The starting design is a minibinder of 85 residues, two helices joined by a short loop, set against an interleukin from Elopomorpha, the group of eels and tarpons. The target sequence may be just one domain of that protein.

Target: MCAVLDQRTLKLTEVMKELNLLNRGVQHNGLRLNTPTSDVEECCALKALSCFRENLQLLPTANKRHQHKLTKSLKSQMIVNSVNTCSQEEIQKATCPRCDSFPKRDTKEFVRELESLLQKTYSRLVERED

Starting binder: DEEEEEEEEEEDEIEEELKDLEQDIIWFIRLIIFLIRRIRRLMKGGGSKANRRKIRREWKELRDDIYNLIDLIEKYIALKKKKSQ

In silico complex, binder last:
């Protein structure tokens, strides 16, 4: 019964696989990207996701196809709704850092933090089922 | 022909957005069907306080996702209208 995953966790699994595939082709050229950290306020998660999407376009990769696909997946309404735990009112009241104020991290750390956000979202959804 | 190229690029962007909306709609329809099936199973499982609380939570989730689906469909219709103009 609780072992059956819904569409939200299925989509997250697909997106995490897309991130892993992209990560295999990342080139390390000294570029640093604004990287939302895991300690971002809960009601700022959507702004963090938006910041990841913006900087994802700058990621040096041999395969632009994977980069484009992942960007579209992170924009999907299923992912956006899964990442968000706050009402619109709570989001409006939150004081969220601007994307350019997040620390700049190398490409390896950037990918790791994005994966952490997705894994946190997945864990929250699975815990809820219990 | 700069004008023609710009119009062609705009239509390509609209068509891509329509495809993205179609995928979102499909994923939400599948989620709604899954939630309905889960609620039906929970309703067969008895009247415990914990089970009733779980049922209420799932109904709230279903309601929210129906609103999400309606919003997506409205966006799709509006964008389709724009394309035909």
């Amino acid at each position: 019964m609780c072992a059956v995953l819904d569409q939200r966790t299925l989509k997250l699994t697909e997106v995490m696989k897309e991130l892993n595939l992209l990560n295999r082709g990342v080139q390390h050229n000294g570029l640093r990207l604004n990287t939302p950290t895991s300690d971002v306020e809960e009601c700022c998660a959507l702004k963090a996701l938006s910041c990841f999407r913006e900087n994802l376009q700058l990621l040096p990769t041999a395969n632009k196809r994977h980069q484009h696909k992942l960007t579209k997946s992170l924009k999907s309404q299923m992912i956006v709704n899964s990442v968000n735990t706050c009402s619109q009112e709570e989001i409006q009241k939150a004081t969220c850092p601007r994307c350019d104020s997040f620390p700049k991290r190398d490409t390896k750390e950037f990918v790791r933090e994005l994966e952490s956000l997705l894994q946190k979202t997945y864990s929250r959804l699975v815990e809820r089922e219990d | 022909d700069e004008e023609e190229e710009e119009e062609e690029e705009e239509e390509d962007e609209i068509e891509e957005e329509l495809k993205d909306l179609e995928q979102d709609i499909i994923w939400f329809i599948r989620l709604i069907i899954f939630l309905i099936r889960r609620i039906r199973r929970l309703m067969k499982g008895g009247g415990s306080k914990a089970n009733r609380r779980k049922i209420r939570r799932e109904w709230k989730e279903l309601r929210d996702d129906i609103y999400n689906l309606i919003d997506l469909i409205e966006k799709y219709i509006a964008l389709k209208k724009k394309k035909s103009q």

All structures and binding outcomes here are computational predictions, not experimental measurements.

The binder's first helix makes most of the contact. Its E16 hydrogen-bonds to target H68, and both E16 and D20 form salt bridges with target K72. Binder D24 lies against target S76 and Q77, hydrogen-bonding to the backbone of Q77. Then comes a largely hydrophobic stretch, W27, F28, L31 and F34, which covers target V4 to R8, K11, Q77 and M78. Binder R30 rests on target Q7, and binder R38 pairs with target D6 and E129.

On the second helix, E61 forms salt bridges with target R8 and R128, N68 hydrogen-bonds to target N81, and L72 rests on target Q77. Binder R38, R57 and E58 also sit near like charges, target R8, R128 and E129 respectively. Each step mutates the running best, which begins as this design.

What happens with L31->A + R38->Q? The modelled interaction gets much weaker, and the variant has no reliable placement on the target. Leucine filled the space among target D6, Q7, R8 and M78, which alanine is too short to do, and neutral glutamine cannot replace arginine's salt bridges. Either loss could be responsible.

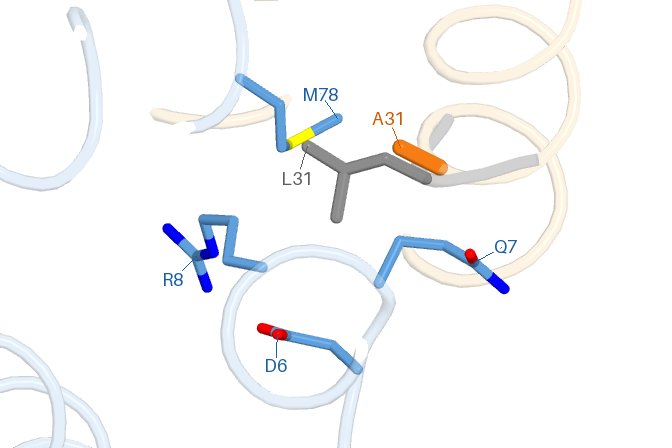
L31->A laid onto the earlier pose beside target D6, Q7, R8 and M78, with the old side chain gray, the new one orange and target residues blue. The close-ups each come from a single predicted structure, whose polar contacts are dashed; some don't hold up in repeat predictions, and the text doesn't count them.

How does D20->N + F34->L + L72->Q fare? The modelled interaction weakens sharply, leaving the pose uncertain. Asparagine lacks the charge that paired with target K72, leucine offers target V4, L5 and D6 less surface than phenylalanine did, and glutamine puts a polar group where leucine met target Q77. Their effects cannot be separated.

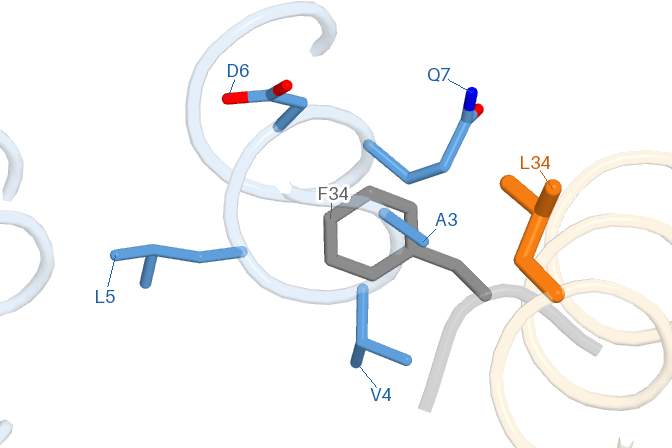
F34->L beside target V4, L5, D6 and Q7.

What about D24->E + W27->M + L72->V? The result is a far weaker modelled interaction, with no dependable pose. Glutamate keeps the charge but may overshoot the backbone of target Q77. Methionine gives up the broad ring that lay on target Q7 and K11, and valine has less reach toward Q77 than leucine.

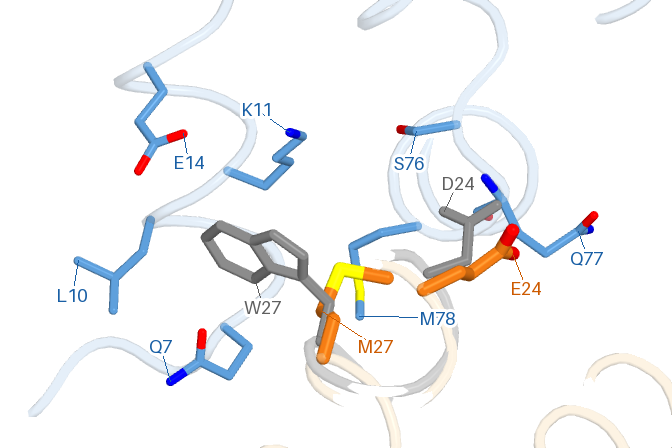
W27->M and D24->E laid onto the earlier pose, near target Q7, K11, S76 and Q77.

Where does N68->S lead? The modelled interaction gets stronger, and this variant becomes the running best. Serine hydrogen-bonds to target N81 just as asparagine did, while binder D24 stops packing against target Q77. A smaller polar group may make the same bond with less crowding, though the contacts show no obvious gain.

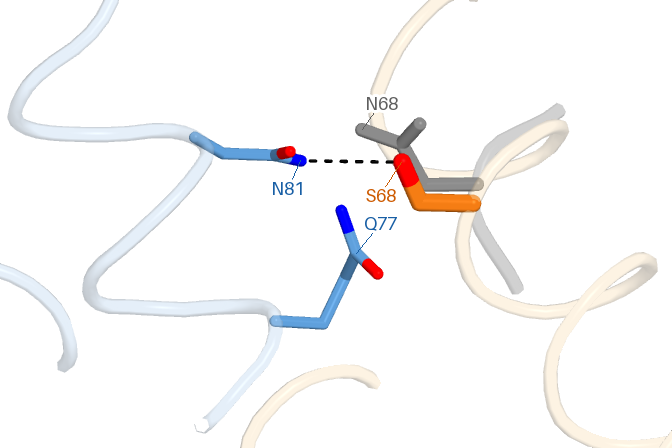
N68->S beside target Q77 and N81.

What does R57->H + S68->H do? It makes the modelled interaction much weaker, and no trustworthy pose emerges. Binder R57 has no steady contact in the running best, so suspicion falls on the bulky ring replacing serine beside target N81, but this pair cannot prove it.

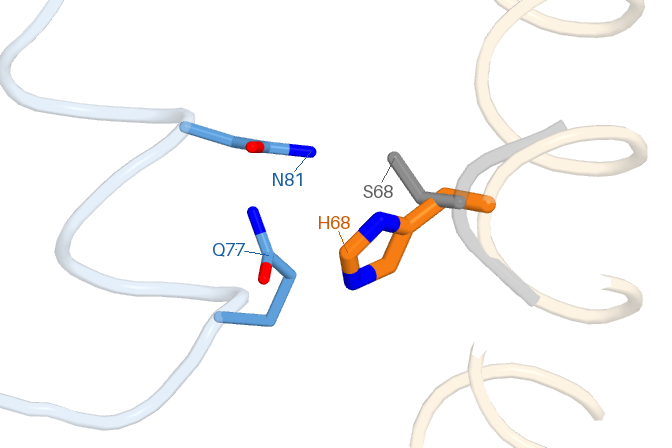
S68->H laid onto the earlier pose, beside target Q77 and N81.

How does the target take E16->W + D20->W + R57->H? The modelled interaction becomes far weaker, although here there is a pose to read. Binder W16 lies on target H68, W20 lies on target K69 and K72, and H57 only grazes target R128. Both original salt bridges to K72 are gone, as is the hydrogen bond to H68. Binder E17 picks up a salt bridge to K72 and W27 reaches target M78, yet the variant still falls short. This basic patch seems to prefer complementary charge to aromatic bulk.

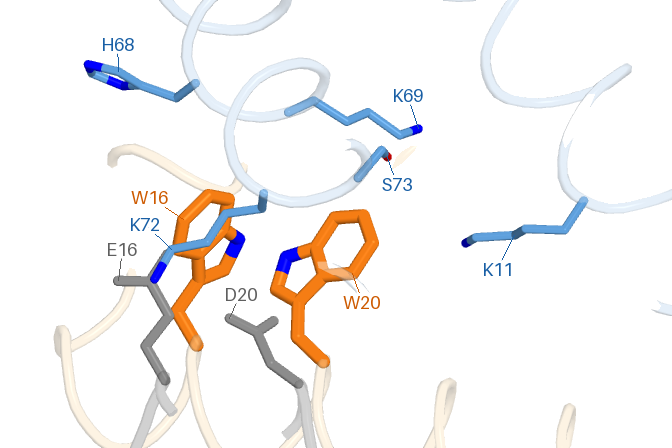
D20->W and E16->W near target H68, K69 and K72.

And E16->H by itself? The modelled interaction weakens greatly, and the binder's placement becomes unclear. This time one mutation is responsible. Glutamate served both target H68 and K72, and histidine, shorter and mostly neutral, probably cannot do both jobs.

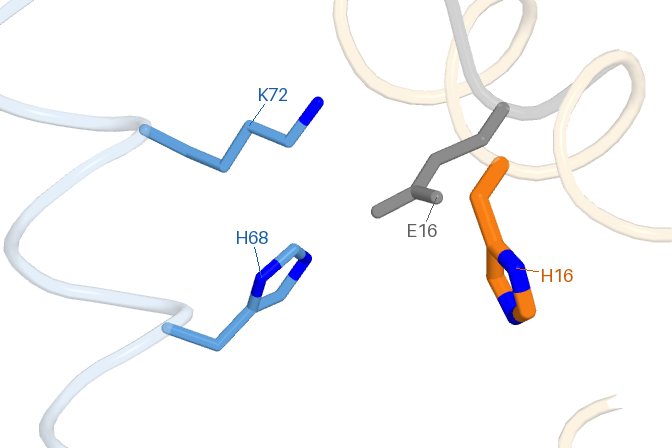
E16->H beside target H68 and K72.

What comes of F34->Q + K54->R + E61->D? The modelled interaction gets stronger, and all three mutations join S68 in the running best. Binder Q34 gives up phenylalanine's contact with target V4, stays against D6 and adds a hydrogen bond to the backbone of Q7. An exposed backbone group in this part of the target can use a polar partner, which a phenyl ring is not.

Binder D61 pairs with both target R8 and R128, where E61 had been holding only R8 since the serine came in. Binder R54 just brushes target E129 and D130, and R57 gains a hydrogen bond to the backbone of target R128. The new polar contacts plausibly explain the gain, but the credit belongs to the set.

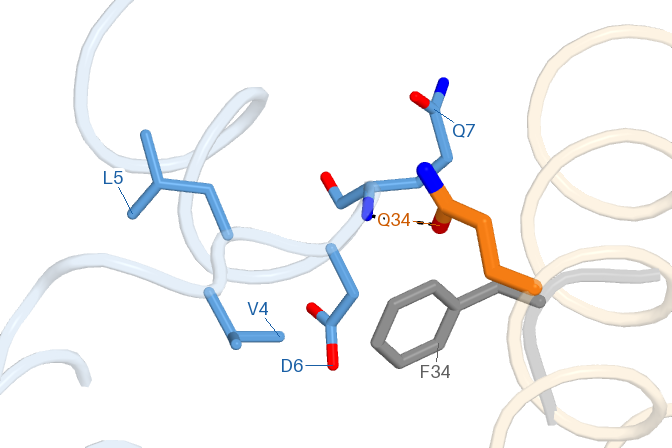
F34->Q beside target V4, L5, D6 and Q7.

Where does D24->E + L31->M + R57->G take the design? To a much weaker modelled interaction and an unresolved pose. Glutamate again lengthens the side chain that bonds to the backbone of target Q77, and flexible methionine replaces the branched leucine between target R8 and M78. Glycine removes the arginine that had reached target R128 and may also loosen the helix.

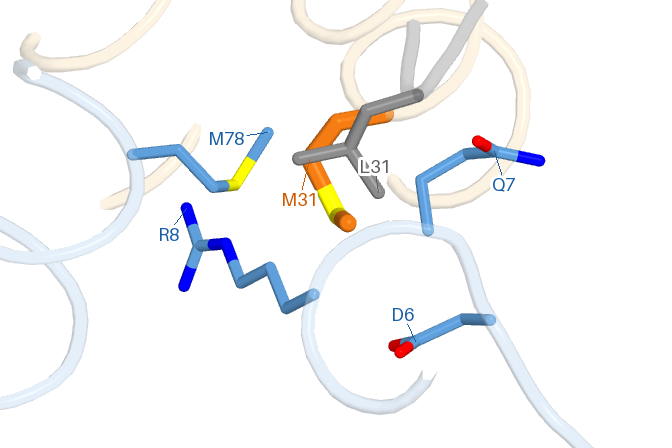
L31->M among target D6, Q7, R8 and M78.

What is the effect of E16->Q + L31->R? The modelled interaction is far weaker, with no convincing arrangement of the two chains. Glutamine has glutamate's shape but cannot form the salt bridge to target K72. Arginine brings positive charge to a packed site next to target R8 and M78. Both are plausible liabilities.

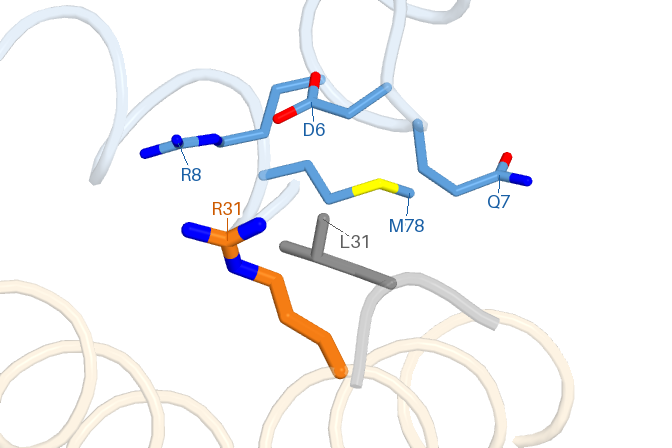
L31->R among target D6, Q7, R8 and M78.

How about W27->M + S84->N? The pair weakens the modelled interaction severely, and the pose is in doubt. In the running best, tryptophan spans target Q7, L10, K11 and E14, a stretch of helix that slender methionine is unlikely to cover. Binder S84 has no steady contact, so the lost ring is the likelier cause.

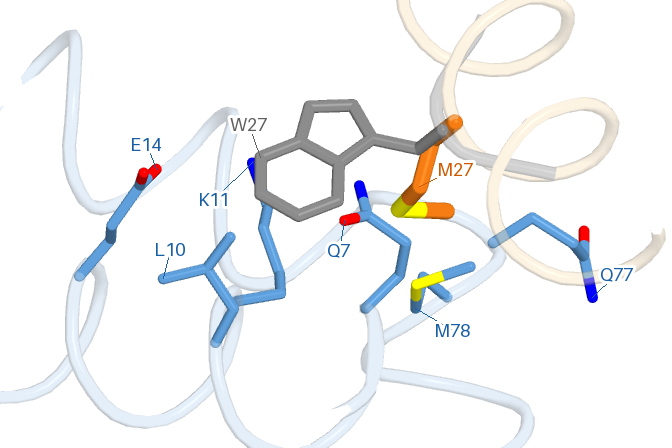
W27->M laid onto the earlier pose, near target Q7, L10, K11 and E14.

What follows from E16->W + F28->L + L35->Y? A much weaker modelled interaction follows, without a reliable pose. Position 16 again loses the acid that served target H68 and K72. Leucine shrinks the surface laid on target Q77 and M78, while tyrosine adds bulk where binder L35 only skimmed target R8. The shares of blame are unknown.

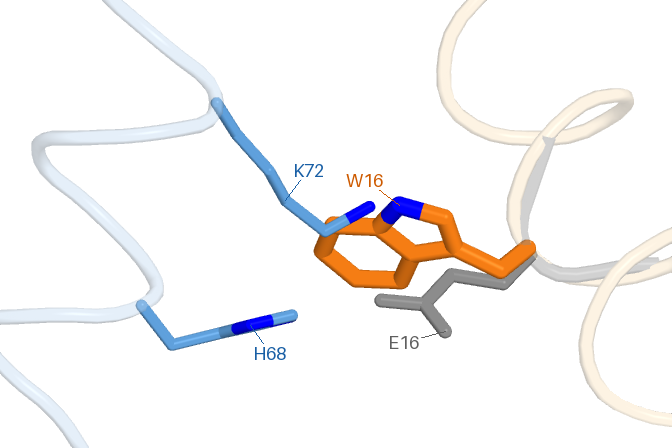
E16->W laid onto the earlier pose, beside target H68 and K72.

What happens under R38->L + D61->E? The modelled interaction gets far weaker, and the pose shows what is lost. Binder L38 makes no steady contact, so the salt bridges to target D6 and E129 disappear. Binder E61 keeps target R8 but lets go of R128. Two like-charge pairings also go, binder R38 with target R8 and binder E58 with target E129, but that relief apparently cannot repay the lost attractions.

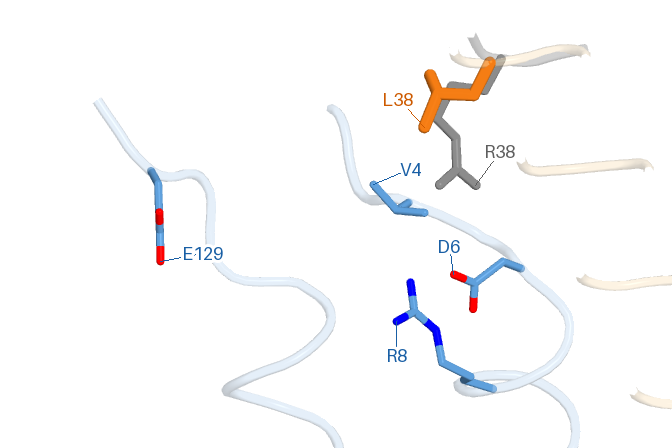
R38->L near target V4, D6, R8 and E129.

How does E58->N + W59->R turn out? The modelled interaction grows stronger, and both mutations enter the running best. Glutamate at 58 held a negative charge close to target E129, whereas neutral asparagine hydrogen-bonds to it. Binder R38 also comes to rest on target L5. Position 59 has no steady contact before or after, so trading repulsion for a hydrogen bond is the natural explanation, though N58 is never tested alone.

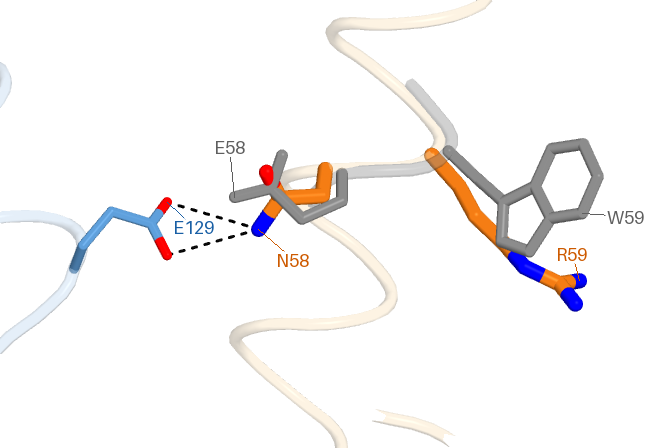
E58->N and W59->R, with target E129.

What does E22->R + G47->P bring? The modelled interaction is essentially unchanged, and the running best stays as it is. Neither binder position, 22 on the first helix or 47 in the loop, holds a contact with the target before or after, which fits the lack of effect.

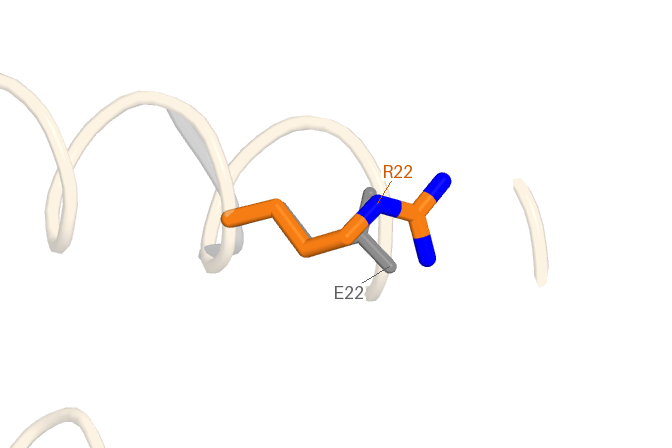
E22->R, with no target residue near enough to draw.

What about D24->K + L72->I? Here the modelled interaction weakens steeply, and the binder finds no clear pose. Lysine reverses the charge and cannot accept a hydrogen bond from the backbone of target Q77. Isoleucine also reshapes the contact that binder L72 made with Q77, so both mutations disturb the same spot.

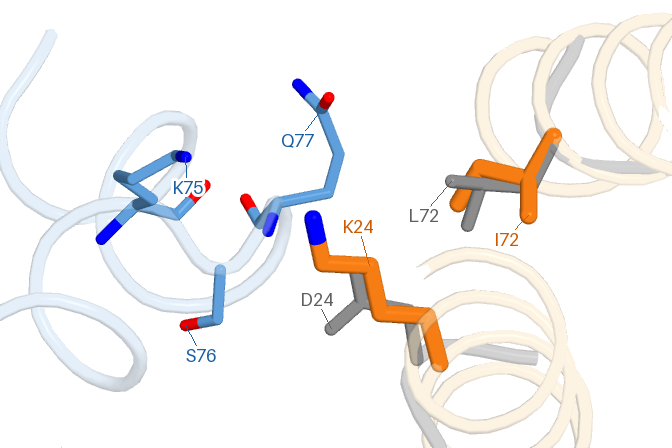
D24->K and L72->I laid onto the earlier pose, near target K75, S76 and Q77.

How does R52->K + K75->Q fare? The modelled interaction gets much weaker, and the pose becomes unreliable. Neither binder residue had a steady contact with the target, so the contacts do not explain this result.

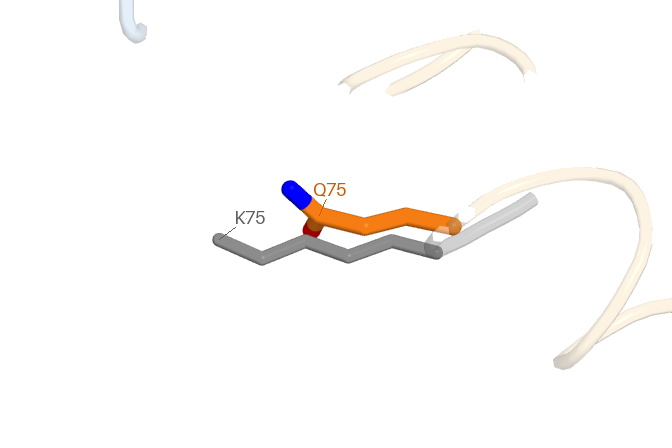
K75->Q, with no target residue near enough to draw.

The best design overall is therefore the one carrying F34->Q + K54->R + E58->N + W59->R + E61->D + N68->S. Its modelled interaction is far stronger than that of the start, and its interface is predicted with confidence.

Final binder: DEEEEEEEEEEDEIEEELKDLEQDIIWFIRLIIQLIRRIRRLMKGGGSKANRRRIRRNRKDLRDDIYSLIDLIEKYIALKKKKSQ

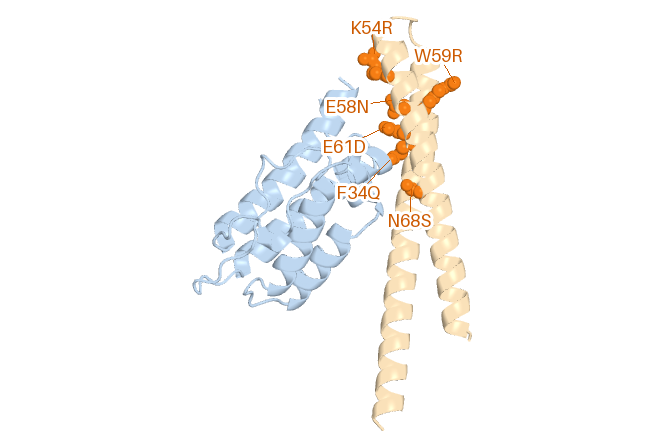
The whole final complex, with the target pale blue, the binder pale orange and the side chains that differ from the start as orange spheres.

So what does this target want from a binder? The predictions favor a hydrophobic center, with binder W27 across target Q7, L10, K11, E14 and M78, F28 on Q77 and M78, and L31 among D6, Q7, R8 and M78. Beside it they favor acids at binder 16 and 20, facing target H68 and K72, and a short aspartate at 24 for the backbone of target Q77, with leucine at 72 resting on that same residue.

At the other end of the site, they favor matched polar groups: binder Q34 for the backbone of target Q7, R38 for target L5 and D6, D61 between target R8 and R128, R57 for the backbone of R128, and neutral N58 beside target E129. A small hydrogen-bonding serine at binder 68 suits target N81.

The predictions argue against removing the acids near target K72 or the arginine near target D6, shrinking or charging the hydrophobic center, lengthening binder D24, and placing an acid beside target E129. Only the preferences at binder 16 and 68 rest on single mutations, and the others are inferred from contacts and combined changes.